Biochemist: The target is a 4Fe-4S ferredoxin from Chlorobaculum, and the binder is an antibody Fv. Which surface does it cover?

Target: MNDKNQRRKRRLTVPRAEIAWYPVIDAELCNSCLSCYNYCPKDVFASAKAEEGLRRRPKMEVANPYRCIVLCSACEQECAAGAISFPSPEEFEQFVEYLD

Starting design: VH: EVQLQESGPSLVKPSQTLSLTCSVTGDSILYQTLSWIRKFPGNKLEYMGYISYLEHTDYHPSLKSRISITRDTSKNQYYLQLNSVTTEDTATYYCARNFRGYWGQGTSVTVSS VL: DIVLTQSPATLSVTPGDSVSLSCRASQSDEVDVHWYQQKSHESPRLLIKYDSKLESGIPSRFSGSGSGTDFTLSINSVETEDFGMYFCQQGFFNRITFGGGTKLEIK

Structural biologist: The heavy chain covers two helical patches, around Tyr39 and Glu78. The light chain lies across the basic N-terminal stretch and the loops bearing Pro41, Lys42, Asp43 and Ile69. Antibody residues take H: or L: and are numbered sequentially along each chain; target residues have no prefix. All structures and binding outcomes here come from computation rather than measurement.

Biochemist: Take H: serine 52 to tryptophan with L: tyrosine 50 to valine. Is the effect on affinity positive, negative or null?

Structural biologist: Strongly negative, in the prediction. In the starting design, H:Ser52 in CDR-H2 sits against Tyr39 and hydrogen-bonds to Glu78, while L:Tyr50 in CDR-L2 lies along Lys42, Asp43 and Arg67 and bonds to the Pro41 and Asp43 backbone. The mutant cannot be placed reliably. Tryptophan may crowd its site and valine cannot make those bonds, but either could be responsible.

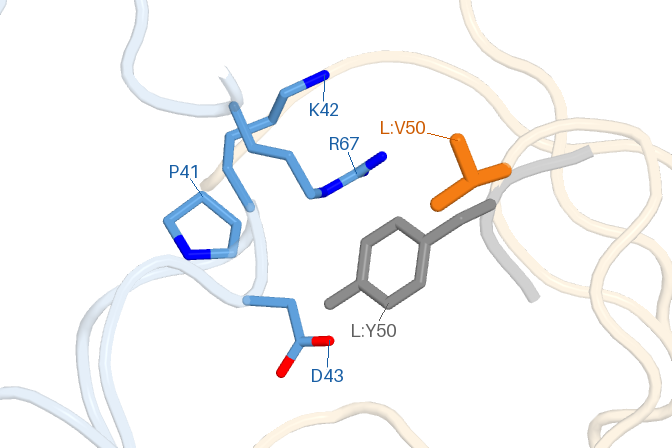
L: tyrosine 50 to valine, laid onto the earlier pose near Pro41, Lys42, Asp43 and Arg67, with the old side chain gray, the new one orange and target residues blue. Only one of the repeated predictions is pictured each time, with dashes for its possible hydrogen bonds; the discussion ignores those that don't recur across predictions.

Biochemist: What would you anticipate from H: tyrosine 50 to glycine with H: tyrosine 53 to leucine?

Structural biologist: A steep decline in predicted binding, with no dependable pose. Both sit in CDR-H2: H:Tyr50 touches and hydrogen-bonds to Tyr39, and H:Tyr53 rests on Ser35 and bonds to the Glu78 and Ala80 backbone. Both hydroxyls go, and glycine may loosen the loop, though this pair cannot separate the effects.

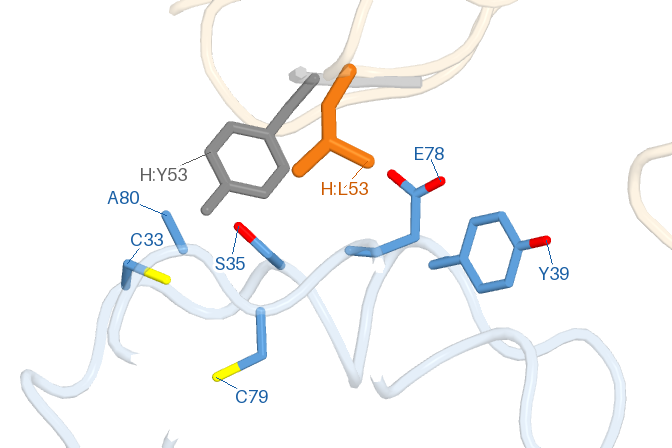
H: tyrosine 53 to leucine, near Ser35, Glu78 and Ala80.

Biochemist: Does H: tyrosine 53 to serine make the binder less effective?

Structural biologist: No, it is predicted to be more effective. Serine gives up the tyrosine's backbone bonds and hydrogen-bonds to Ser35 instead. Elsewhere, H:Arg100 gains a bond to the Tyr37 backbone and L:Tyr50 meets Pro41. A small polar residue may let the antibody settle more comfortably against this helix. This becomes the best design so far.

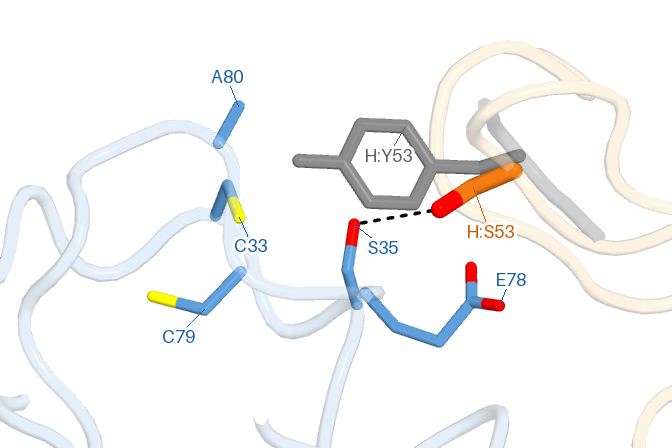
H: tyrosine 53 to serine, near Ser35, Glu78 and Ala80.

Biochemist: What affinity change is expected for H: aspartate 58 to glutamine?

Structural biologist: None to speak of is expected. This CDR-H2 aspartate only grazes Lys4, and glutamine only grazes Asn5, so the charge seems to matter little at this edge. The mutation is not kept.

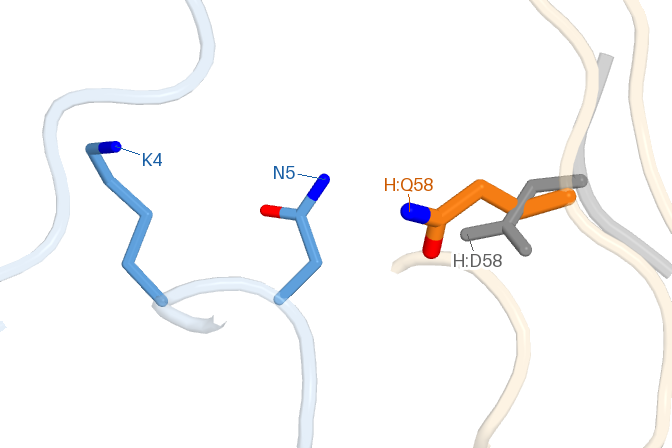
H: aspartate 58 to glutamine, near Lys4 and Asn5.

Biochemist: Does L: glutamate 30 to aspartate with L: tyrosine 50 to aspartate hold the target more firmly than the best design so far?

Structural biologist: No, about as firmly in the model. In CDR-L1, the shorter L:Asp30 loses the salt bridge to Arg10. L:Asp50 trades the tyrosine's packing and backbone bonds for a salt bridge with Arg67, but sits near the like-charged Asp43. L:Lys49 takes over pairing with Asp43 from L:Lys53, which ends up near Arg67. Gains and losses may cancel on this patch of mixed charge. Neither mutation is kept.

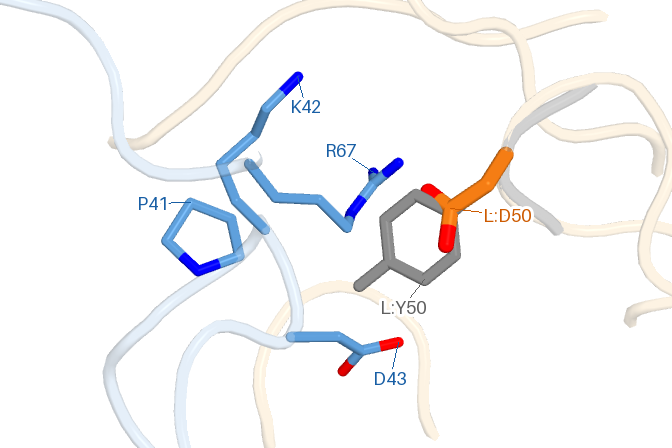
L: tyrosine 50 to aspartate, near Pro41, Lys42, Asp43 and Arg67.

Biochemist: Good or bad for binding: H: tyrosine 50 to isoleucine?

Structural biologist: Neither, by prediction. Isoleucine loses the packing and hydrogen bond with Tyr39 and finds no lasting partner. In CDR-H3, H:Asn98 also lets go of Asn38, and H:Phe99 of Tyr39. The contacts do not explain why this costs so little. The tyrosine stays.

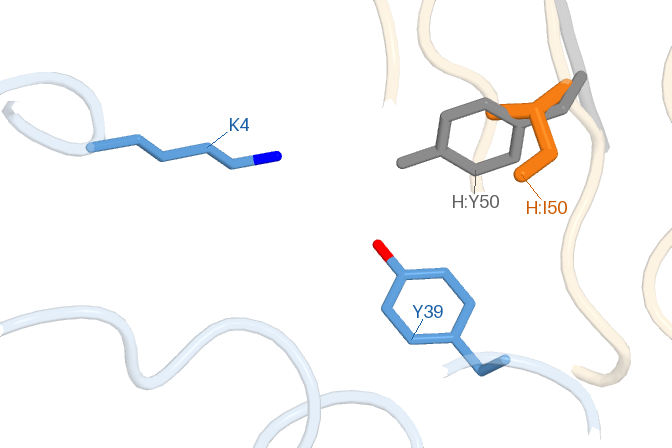
H: tyrosine 50 to isoleucine, near Lys4 and Tyr39.

Biochemist: Is the effect of H: tyrosine 50 to valine positive, negative or null?

Structural biologist: Null, as computed. Valine also loses touch with Tyr39, and the same CDR-H3 contacts disappear. The ring appears dispensable, at least when a branched hydrophobic residue replaces it. The best design so far is unchanged.

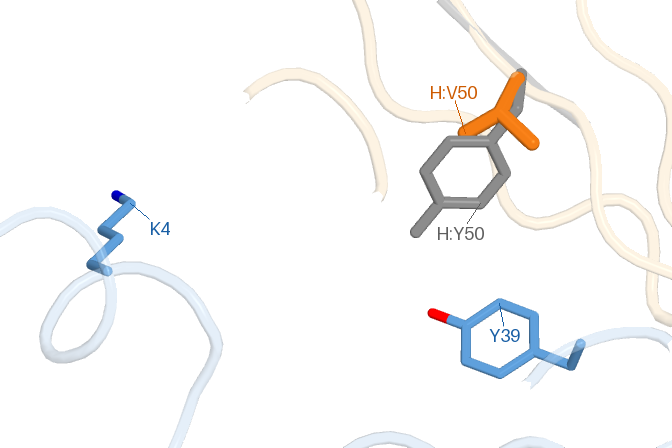
H: tyrosine 50 to valine, near Lys4 and Tyr39.

Biochemist: What would you anticipate from L: aspartate 32 to arginine?

Structural biologist: A large decline in predicted binding. L:Asp32 in CDR-L1 forms salt bridges with both Lys42 and Arg67, and the mutant has no credible pose. Arginine would put a bulky positive group beside those positive residues, so repulsion, perhaps with crowding, is the likely cause. The aspartate stays.

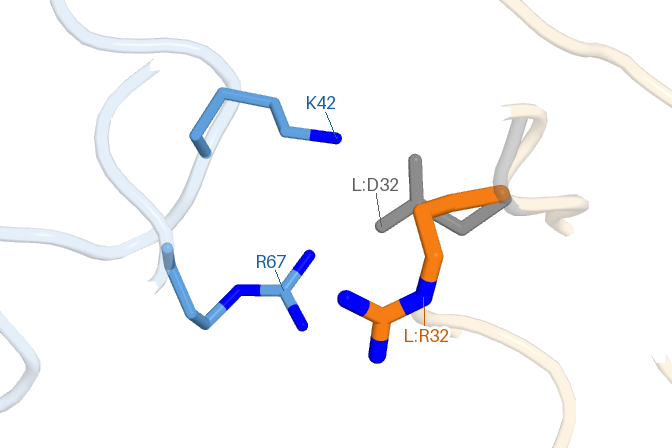
L: aspartate 32 to arginine, laid onto the earlier pose near Lys42 and Arg67.

Biochemist: Does H: glutamine 32 to asparagine with L: phenylalanine 93 to glycine make the binder less effective?

Structural biologist: No, the model finds it about equally effective. Either amide at H:32 in CDR-H1 just brushes Asn38. In CDR-L3, L:Phe93 lies against Tyr39, Pro41 and Ala74, whereas glycine scarcely reaches Pro41. The L:Asp32 bridge to Arg67 also goes, but Arg7 gains contacts with L:Asp1 and H:Pro61, and L:Asp29 bonds to the Leu12 backbone, which may compensate. Neither mutation is kept.

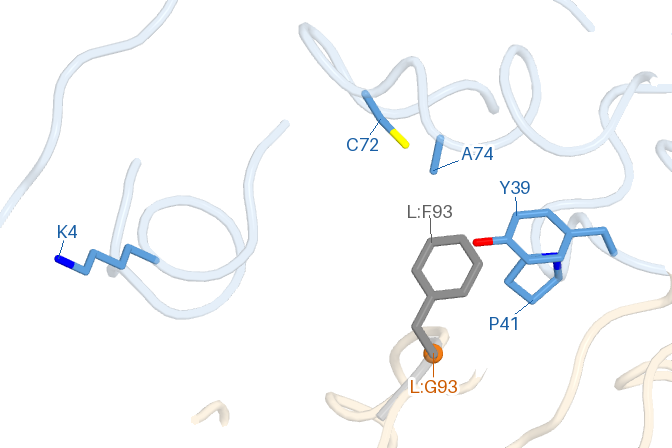
L: phenylalanine 93 to glycine, near Tyr39, Pro41 and Ala74.

Biochemist: What change is expected for H: tyrosine 50 to isoleucine with H: arginine 100 to lysine?

Structural biologist: Essentially none in predicted affinity. Isoleucine again gives up Tyr39. In CDR-H3, lysine keeps the arginine's packing on Tyr37 and the bond to its backbone, but loses the salt bridge to Asp43, so that bridge seems optional. H:Asn98 shifts from Asn38 to the Tyr39 backbone. The pair is not carried forward.

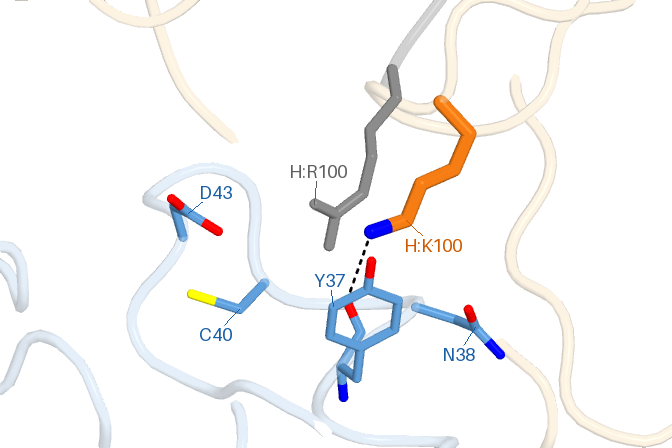
H: arginine 100 to lysine, near Tyr37 and Asp43.

Biochemist: Does L: phenylalanine 92 to tyrosine with L: phenylalanine 93 to leucine leave the target bound more firmly?

Structural biologist: Yes, more firmly, according to the prediction. L:Tyr92 keeps Ile69, leaves Pro41 and adds a hydrogen bond to Arg10, which phenylalanine's side chain cannot make. L:Leu93 exchanges Tyr39, Pro41 and Ala74 for Met1, Gln6, Ile69 and Cys72. L:Ser26 and L:Gln27 gain bonds to Lys9 and Arg10, and L:Asp1 pairs with Arg7. The light chain seems to grip the N-terminal stretch better, though neither mutation can take the credit alone. Both join H:Ser53 in the best design so far.

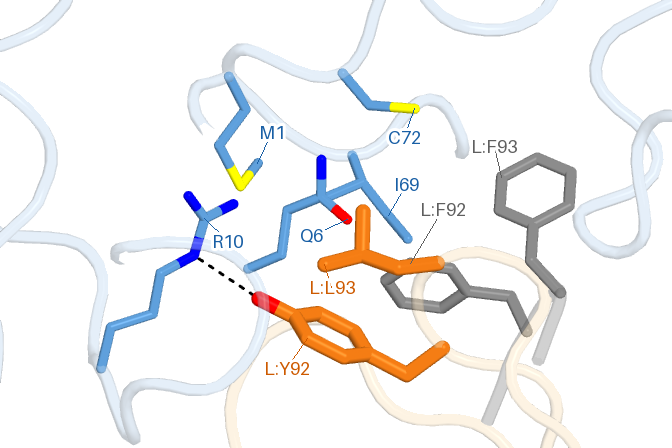
L: phenylalanine 92 to tyrosine and L: phenylalanine 93 to leucine, with the old binder laid onto the new pose, near Met1, Gln6, Arg10, Ile69 and Cys72.

Biochemist: Good or bad for binding: L: glutamate 30 to leucine?

Structural biologist: Bad, in the model. L:Glu30 now pairs with Arg10, lies against Leu12 and Ile69, and hydrogen-bonds to the Val70 backbone. Leucine touches Arg16 and Ile69 and keeps the main-chain bond to Lys42, but loses the side chain's polar links. L:Asp29 takes over Arg10 while releasing Arg11 and Leu12. Aspartate was tolerated without the Arg10 bridge in an earlier pair, so the cost may lie in putting a hydrophobic group into this polar network. The glutamate stays.

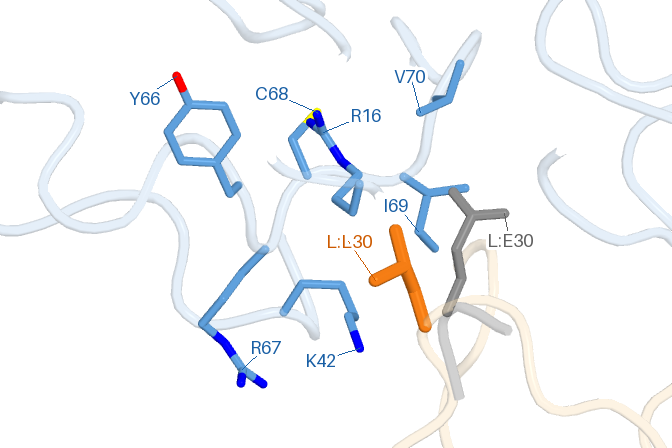
L: glutamate 30 to leucine, near Arg16, Lys42, Ile69 and Val70.

Biochemist: Is H: tyrosine 31 to phenylalanine with H: asparagine 98 to aspartate positive, negative or null for affinity?

Structural biologist: Null, as predicted. In CDR-H1, phenylalanine keeps both the packing on Cys33 and the main-chain bond to Asn38, neither of which needs a hydroxyl. At H:98, neither residue has a persistent partner in this design. H:Leu54 loses Ala80 at no evident cost. Neither mutation is kept.

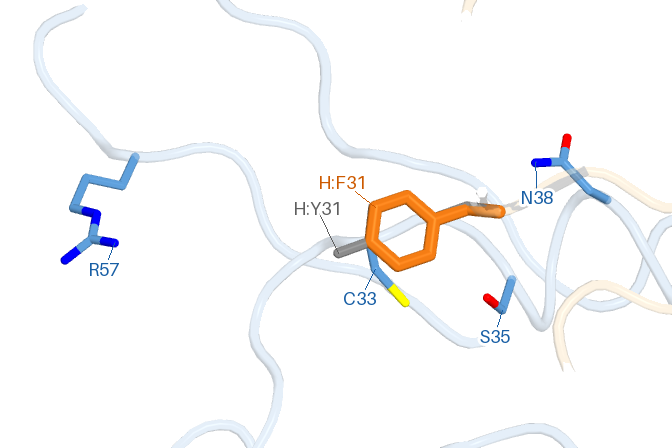
H: tyrosine 31 to phenylalanine, near Cys33, Ser35 and Asn38.

Biochemist: What would you anticipate from H: leucine 54 to tyrosine with L: leucine 93 to threonine?

Structural biologist: A decline in modelled binding. In CDR-H2, tyrosine covers Glu78 and Ala80 as leucine does, but H:His56 stops packing against Glu78. Threonine keeps Gln6 and Ile69 and loses Met1 and Cys72, while L:Asn94 comes off Tyr39. A new salt bridge from H:Asp58 to Arg7 does not appear to compensate. Either mutation could be responsible, and glycine's earlier tolerance at L:93 cautions against simply blaming a smaller side chain. Both leucines stay.

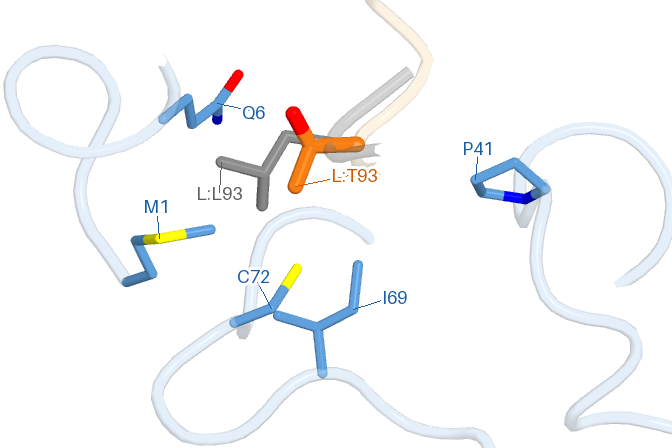
L: leucine 93 to threonine, near Met1, Gln6, Ile69 and Cys72.

Biochemist: Does L: glycine 91 to proline with L: leucine 93 to phenylalanine make the binder less effective?

Structural biologist: No, it is predicted to be about as effective. In CDR-L3, proline rests against Pro41, which glycine hardly reaches. Phenylalanine keeps Gln6, Ile69 and Cys72 and swaps Met1 for Arg10. The site seems to accept either large hydrophobic residue, at least with proline nearby. Neither mutation is kept.

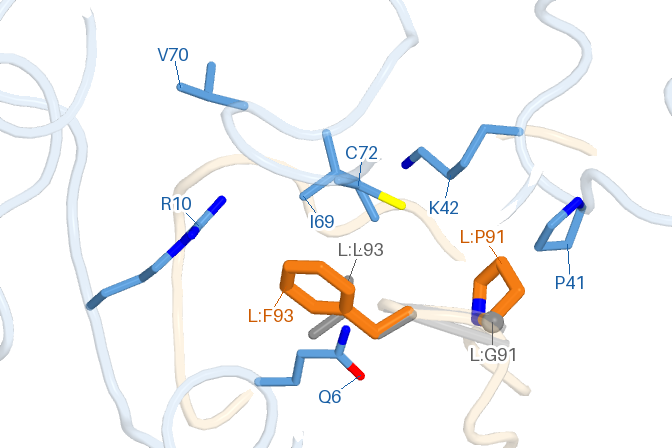
L: glycine 91 to proline and L: leucine 93 to phenylalanine, near Gln6, Arg10, Pro41, Ile69 and Cys72.

Biochemist: Which design is best overall?

Structural biologist: The one combining H: tyrosine 53 to serine, L: phenylalanine 92 to tyrosine and L: phenylalanine 93 to leucine. It is predicted to bind better than the starting design, with a confidently modelled interface.

Final design: VH: EVQLQESGPSLVKPSQTLSLTCSVTGDSILYQTLSWIRKFPGNKLEYMGYISSLEHTDYHPSLKSRISITRDTSKNQYYLQLNSVTTEDTATYYCARNFRGYWGQGTSVTVSS VL: DIVLTQSPATLSVTPGDSVSLSCRASQSDEVDVHWYQQKSHESPRLLIKYDSKLESGIPSRFSGSGSGTDFTLSINSVETEDFGMYFCQQGYLNRITFGGGTKLEIK

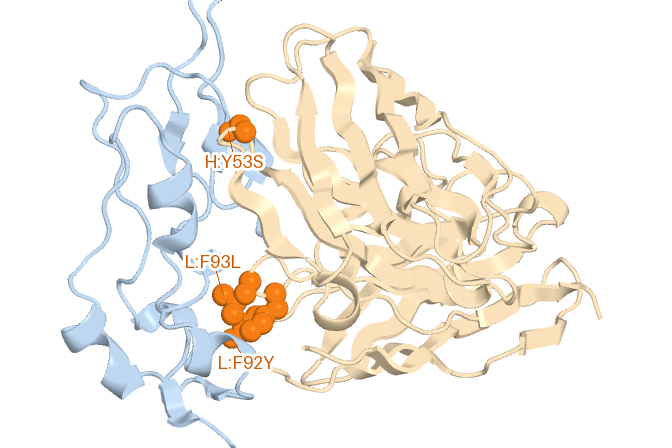
The whole final complex, with the target pale blue, the binder pale orange and side chains that differ from the start as orange spheres.

Biochemist: What does this target want from a binder?

Structural biologist: The predictions favor acidic residues facing its basic surface: L:Asp32 at Lys42 and Arg67, and L:Glu30 at Arg10. They favor small, polar H:Ser53 against Ser35 and, as a pair, L:Tyr92 bonding to Arg10 with hydrophobic L:Leu93 against Ile69 and Cys72. The favored design also keeps H:Ser52, H:Leu54 and H:His56 around Glu78, an aromatic ring on Cys33, and L:Tyr50 along Lys42 and Asp43. There is latitude at H:58 and H:98, and for branched hydrophobic residues at H:50.

The predictions argue against arginine at L:32 and leucine at L:30. They also disfavor certain pairs whose members remain unresolved: H:Trp52 with L:Val50, H:Gly50 with H:Leu53, and H:Tyr54 with L:Thr93.